Student: The target is a bacterial DUF1841 family protein, and the binder is an antibody Fv.

Target sequence: MSDSKKRNPQKPYKGVSSALVEGEHSPALQAVLLEAVDNQIAHLNPPEVKATFDRLRSEGFSEEDARRLIGAILVSEVFDILKNDEPYNEARYVAALNRLPKMPWD

Starting design: VH: QVQLVQSGAEVKKPGASVKVSCKASGYTFTDYAMNWVRQATGQGLEWMGGMFIALEIIGYAQKFQGRVTMTTNTAISTAYMELSSLRSEDTAVYYCVRGDRYSFFFLSGDFSDPWGQGTLVTVSS VL: QSVLTQPPSASGTPGQRVTISCSGSSSNIGRFGVSWYQQLPGTAPKLLIYSNNKRHSGVPDRFSGSKSGTSASLAIGGLQSEDEADYYCAAGDSDLITPQVFGGGTRLTVL

Modelled complex:
Amino acid sequence: MSDSKKRNPQKPYKGVSSALVEGEHSPALQAVLLEAVDNQIAHLNPPEVKATFDRLRSEGFSEEDARRLIGAILVSEVFDILKNDEPYNEARYVAALNRLPKMPWD
Amino acid sequence: QVQLVQSGAEVKKPGASVKVSCKASGYTFTDYAMNWVRQATGQGLEWMGGMFIALEIIGYAQKFQGRVTMTTNTAISTAYMELSSLRSEDTAVYYCVRGDRYSFFFLSGDFSDPWGQGTLVTVSS
Amino acid sequence: QSVLTQPPSASGTPGQRVTISCSGSSSNIGRFGVSWYQQLPGTAPKLLIYSNNKRHSGVPDRFSGSKSGTSASLAIGGLQSEDEADYYCAAGDSDLITPQVFGGGTRLTVL
């Protein structure tokens, strides 16, 4: 795909970043992100999400807490995509999931 | 060449459901968002919902919440939109549209390119 | 009742410059980039302008976009008969949590 690398449209990072920050206080945005976790688990996309969910459950985390921990990793990946102007990095996402309950900022 | 090809026109009765498909080619399907926009005859464009495909982040316009389901089959680079409990006012052309490479459906308002050719759904009794 | 407001029609003669306005709010145009789409009769919309003022590949430089505050404008210089179409502005909206709210469209007639 030759034209995608030559296109460098000005990313509306500032506008997107502001919307994301406001969304952190929005129950609707939080629900969308947790539902994304549920979708990833159900569809094994990637399989490591369900594996991580099952592992956290076996380690004593509630279903709700396991979903929230994975959701925090999802949010971290969204921020990295936006900040670094790059596509989704599955290897990075999986690596972060494997370290749970230790967070990327720890 | 980047292309979105949609399934053919549908005629439905009120109360039925319709599922429109959108096959993508010429790009990495999972790198982008896919949105659905409809246009009633002689009227403007209306966003229905969208998905950032790689992470399966899905959002629906409030108007369609509960009646619309957006899914994908990434193995064949195809997106689907299903609208249930059809009414006559759902008669419209339905478009799939690719979002910006780094956009998330609710966090970016940059642009949509390309558009599918459109699928006419007619709901009549 | 579109979220973004456009005049329902505009007209010009060949060679003239025509502008189409798009009015929004701080939650949409004031925060997100504006895009413009051309829809020829019987066809799907096509991207003209993105990020307020950047032309999509293949769009002639007689098409230009601008934004000031919560308003945007599409200008078409050197008007040609093939420019007769419907034009839509769009932007994201942080209150509606959507990547795309649209203007009601402007039908441009080339006289």

How does the antibody sit?

Tutor: These structures and outcomes are computed, so real binding may differ. Numbering is sequential along each chain, and residues without a VH or VL label are the target's.

In CDR-H2, VH Glu56 hydrogen-bonds to Asn39, His43 and Asn45. VH Leu55 lies against Leu74 and Tyr88 while its backbone bonds to Gln40, and VH Ile57 rests on Ala36. In CDR-H3, VH Phe104 covers helical Val78, Ile81 and Leu82, VH Tyr102 follows the loop from Asp85 to Pro87, and VH Phe106 and VH Leu107 meet Leu29 and Leu20, respectively. This design is our first template.

Student: What does VH Ile57Val do?

Tutor: It is expected to reduce affinity. Valine still rests on Ala36, but the pose shifts. With one carbon fewer, it may fill the space beside this helix less well. The template keeps isoleucine.

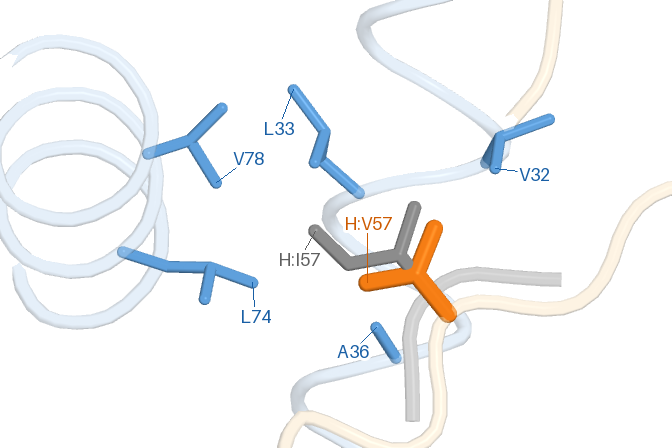
VH Ile57Val near Leu33, Ala36 and Leu74, with the old side chain gray, the new one orange and target residues blue. Each close-up shows one of several predicted models, with close polar atoms joined by dashes; the text counts only contacts that most of the models share.

Student: And next door, VH Glu56Thr?

Tutor: That brings a large predicted loss, so glutamate stays. The variant has no reliable placement on the target. Threonine is short and uncharged, and probably cannot reproduce glutamate's hydrogen bonds to His43 and Asn45.

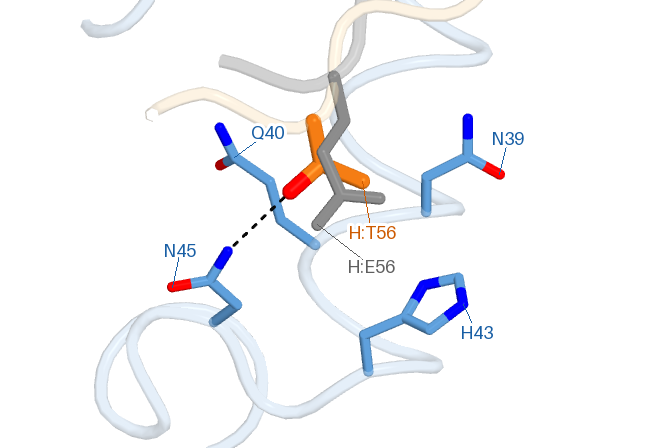
VH Glu56Thr with the target's Asn39, His43 and Asn45.

Student: What about VH Ile57Phe with VL Phe32Ile/Ser51Asn?

Tutor: Affinity is expected to fall sharply, and the template stands. No dependable pose emerges. Neither VL position had a lasting target contact, so a bulky ring crowding Ala36 is a plausible cause, but the replacements cannot be judged separately.

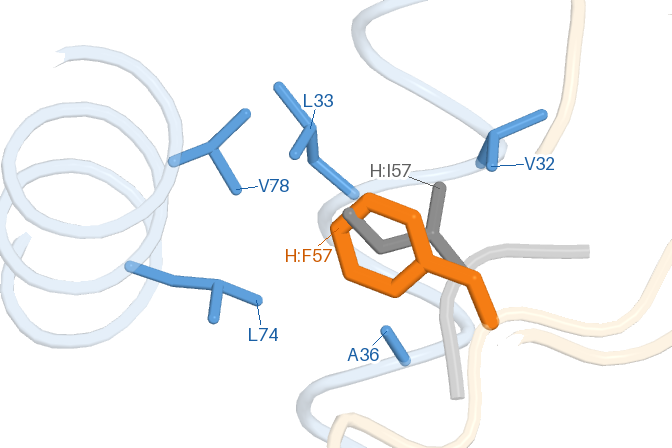
VH Ile57Phe beside the target's Leu33, Ala36 and Leu74.

Student: How does VH Leu55Val fare?

Tutor: It gives a large predicted loss and is dropped. Valine keeps the backbone bond to Gln40 and still touches Leu74 and Tyr88. The pose moves, even adding contacts such as VH Phe104 against Val32, so the contacts alone do not explain the loss. Leucine's longer reach may seat the loop better.

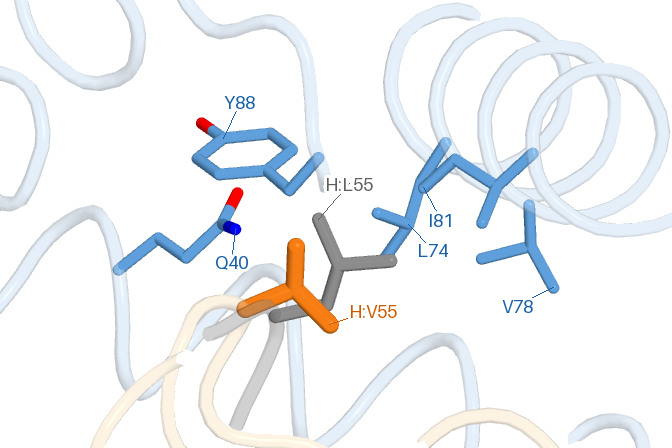
VH Leu55Val among the target's Gln40, Leu74 and Tyr88.

Student: What happens with VH Ser108Gly?

Tutor: This replacement is expected to enhance affinity, and the variant becomes the template. Serine had no consistent partner, whereas glycine grazes Val16, and VL Phe32 now also lies against Val16. Removing the side chain may make room for this target loop or let CDR-H3 bend more easily.

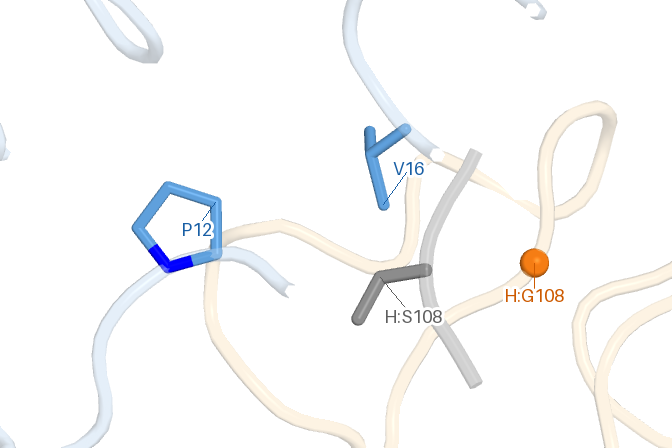
VH Ser108Gly near the target's Pro12 and Val16.

Student: And VH Arg101Tyr/Tyr102Phe/Phe105Leu?

Tutor: Together they are a predicted loss, and none is kept. At VH 101, tyrosine lies against Arg7, Ile81, Glu86 and Pro87, where arginine only brushed Glu86 and Pro87. But VH Phe102 lacks the hydroxyl and loses the hydrogen bond to Asp85, while VH Leu105 scarcely reaches Val32, which phenylalanine covered. The pose shifts, and VH Phe104 leaves Val78. These losses may collectively outweigh the new packing.

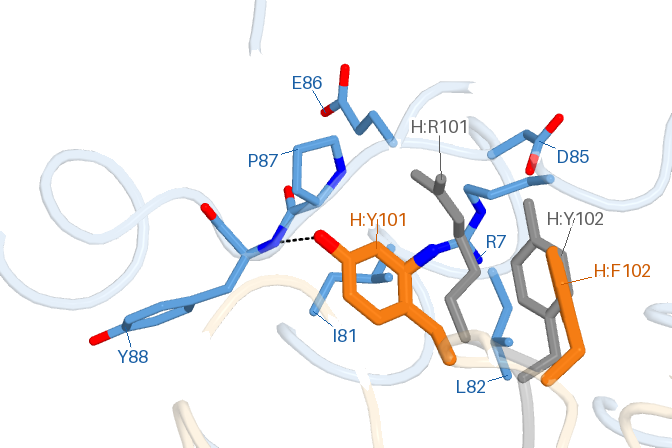
VH Arg101Tyr/Tyr102Phe with the target's Arg7, Asp85, Glu86 and Pro87.

Student: What comes of VH Leu55Asn/Phe104Ile with VL Ser51Arg?

Tutor: A steep drop in affinity is expected, leaving the template unchanged. The complex has no convincing pose. Polar asparagine replaces the leucine against Leu74 and Tyr88, and isoleucine replaces the ring over Val78, Ile81 and Leu82. Either could weaken hydrophobic packing. VL Ser51 had no regular contact, though arginine there could also contribute.

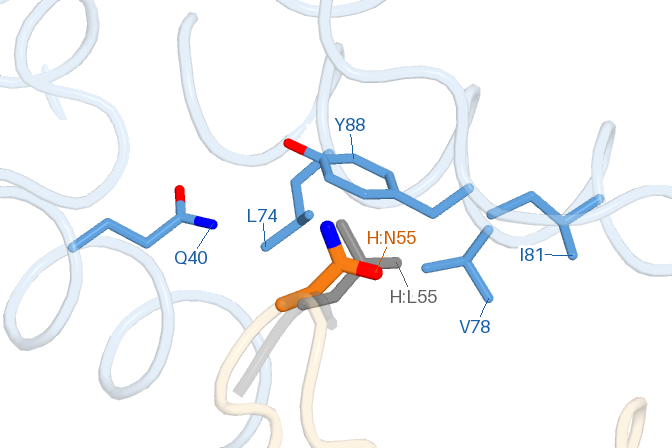
VH Leu55Asn beside the target's Gln40, Leu74 and Tyr88.

Student: In CDR-L3, what does VL Ser94Asp do?

Tutor: Predicted affinity is essentially unchanged, so it is not adopted here. Serine only skimmed Ala19, while aspartate meets Ser17 and Ser18, hydrogen-bonding to the side chain and backbone of Ser18. A carboxylate suits the exposed backbone amides at the start of a helix. However, the pose shifts and VL Arg31 loses its salt bridge to Glu22, which may cancel the benefit.

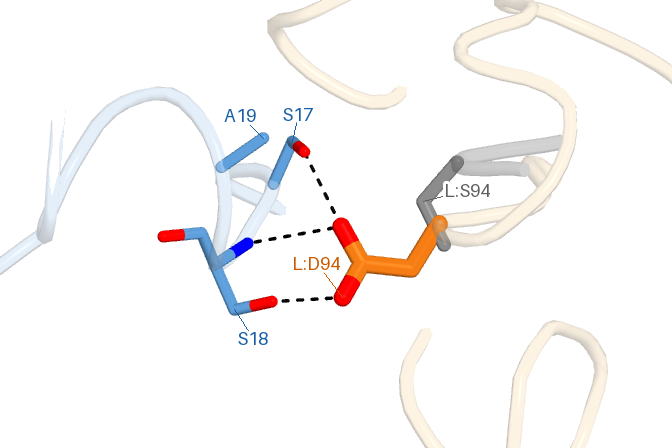
VL Ser94Asp with the target's Ser17, Ser18 and Ala19.

Student: And VH Asp100Asn?

Tutor: The prediction is about level, and the template retains aspartate. Neither side chain holds a target contact. Neighboring VH Arg101 settles against Glu86, with no apparent benefit.

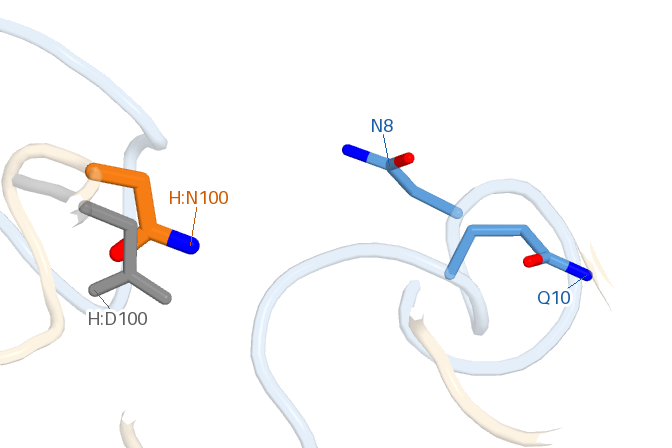
VH Asp100Asn with the target's Asn8 and Gln10.

Student: What about VL Asp93Asn/Ser94Asp/Thr98Asn?

Tutor: This combination is a predicted gain and becomes the template. VL Asp94 hydrogen-bonds to Ser17 and Ser18. As the pose adjusts, VL Leu96 packs against Ala19 and Ala28, and VL Arg31 trades its Glu22 salt bridge for a bond to the Val16 backbone. VL positions 93 and 98 make no steady target contact before or after. Since VL Ser94Asp alone made no difference, one or both asparagines seem to help indirectly, perhaps by shaping the loop.

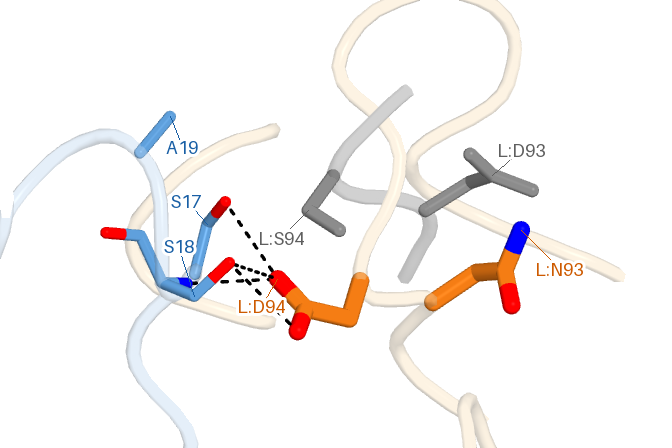
VL Asp93Asn/Ser94Asp near the target's Ser17, Ser18 and Ala19.

Student: Back in CDR-H2, how does VH Phe52His do?

Tutor: It is expected to reduce affinity, so the template stays. Phenylalanine lay against Ile81, but the smaller, more polar histidine merely grazes Tyr88. VH Tyr102 also leaves Ile81, and VH Ile57 leaves Leu74. Although VH Phe104 picks up Leu82, the hydrophobic patch seems less well covered.

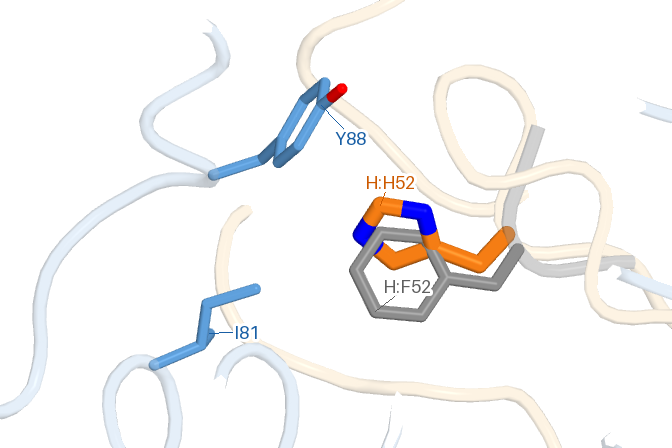
VH Phe52His between the target's Ile81 and Tyr88.

Student: And VH Phe52His/Leu107Val?

Tutor: The pair is expected to enhance affinity, and both replacements enter the template. Histidine only brushes Ile81, and valine keeps the Leu82 contact that leucine had in the preceding template. VH Tyr102 again leaves Ile81, but VH Phe104 gains both Ile81 and Leu82. Perhaps the smaller valine lets that ring settle against the helix. Valine makes the difference alongside histidine, though its effect alone is unknown.

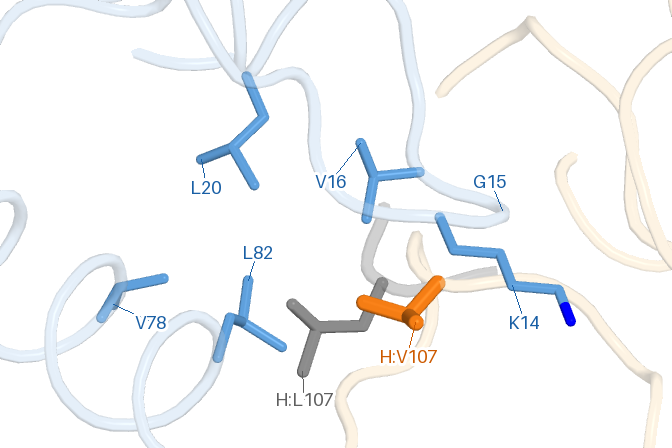
VH Leu107Val near the target's Val16, Leu20 and Leu82.

Student: What does VH Val107Trp with VL Arg31Thr/Phe32Tyr give?

Tutor: A large predicted loss, so these are set aside. Tryptophan lies against Tyr13, Val16 and Leu29 instead of Leu82. VL Thr31 loses arginine's bond to the Val16 backbone, and VL Tyr32 meets Tyr13 instead of Gly15 and Val16. The pose shifts, separating VH Ala54 from Asn45, VH Tyr102 from Asp85 and VH Phe105 from Val32. Tryptophan's bulk may pry the interface apart, but the VL replacements could be responsible too.

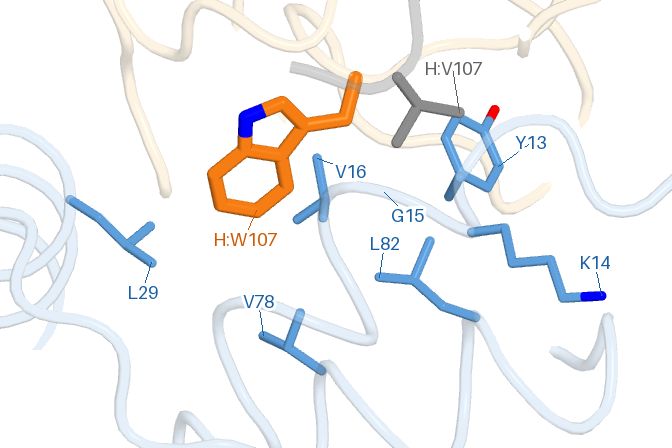
VH Val107Trp among the target's Tyr13, Val16, Leu29 and Leu82.

Student: And VL Phe32Met/Leu96Glu?

Tutor: Expected affinity drops substantially, and the template holds. Methionine gives up the ring's contacts with Gly15 and Val16, while glutamate loses leucine's contacts with Ala19, Ala28 and Leu29. The pose moves, and VL Asp94 no longer bonds to the Ser18 backbone. A charge probably suits that nonpolar patch poorly, though the two effects cannot be separated.

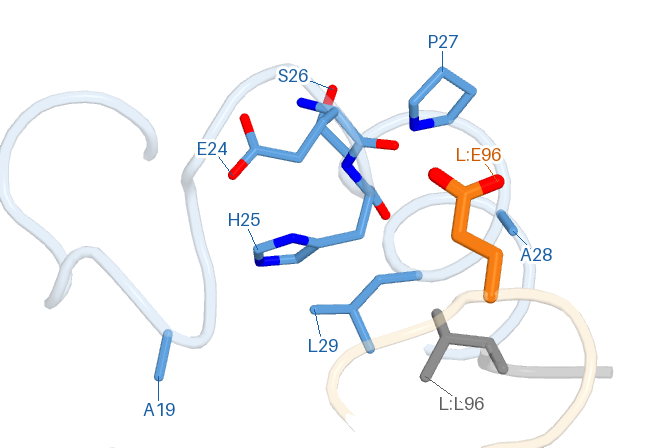
VL Leu96Glu near the target's Ala19, Ala28 and Leu29.

Student: Which design is best overall?

Tutor: The one carrying VH Phe52His/Leu107Val/Ser108Gly and VL Asp93Asn/Ser94Asp/Thr98Asn. It shows a large predicted gain over the start, and its interface is modelled with confidence.

Final design: VH: QVQLVQSGAEVKKPGASVKVSCKASGYTFTDYAMNWVRQATGQGLEWMGGMHIALEIIGYAQKFQGRVTMTTNTAISTAYMELSSLRSEDTAVYYCVRGDRYSFFFVGGDFSDPWGQGTLVTVSS VL: QSVLTQPPSASGTPGQRVTISCSGSSSNIGRFGVSWYQQLPGTAPKLLIYSNNKRHSGVPDRFSGSKSGTSASLAIGGLQSEDEADYYCAAGNDDLINPQVFGGGTRLTVL

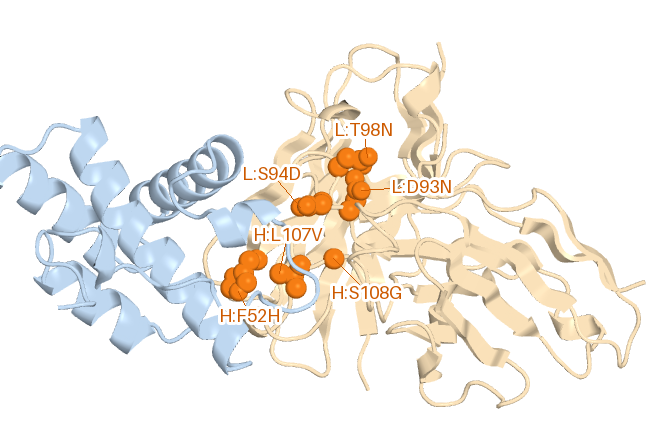
The whole final complex, with the target pale blue, the binder pale orange and side chains that differ from the start as orange spheres.

Student: So what does this target want from a binder?

Tutor: The predictions favor well-fitted hydrophobic side chains on its helices. That means leucine at VH 55 against Leu74 and Tyr88, isoleucine at VH 57 against Leu33, Ala36 and Leu74, and leucine at VL 96 against Ala19, Ala28 and Leu29. Aromatic rings supply further packing: VH Phe104 on Val78, Ile81 and Leu82, VH Phe105 on Val32, VH Phe106 on Leu20 and Val78, VH Tyr102 along Asp85 to Pro87, and VL Phe32 on Gly15 and Val16.

Around these, they favor hydrogen-bonding groups: VH Glu56 for Asn39, His43 and Asn45, VL Arg31 for the Val16 backbone, and VL Asp94, accompanied by VL Asn93 and VL Asn98, for Ser17 and Ser18. Small residues suit the end of the hydrophobic CDR-H3 stretch, with glycine at VH 108 and, alongside VH His52, valine at VH 107.

They argue against shortening VH 55, 56 or 57, or introducing VH His52 alone. Bulky rings at VH 57 or 107 and a charge at VL 96 also look unfavorable, although that evidence comes only from combined replacements.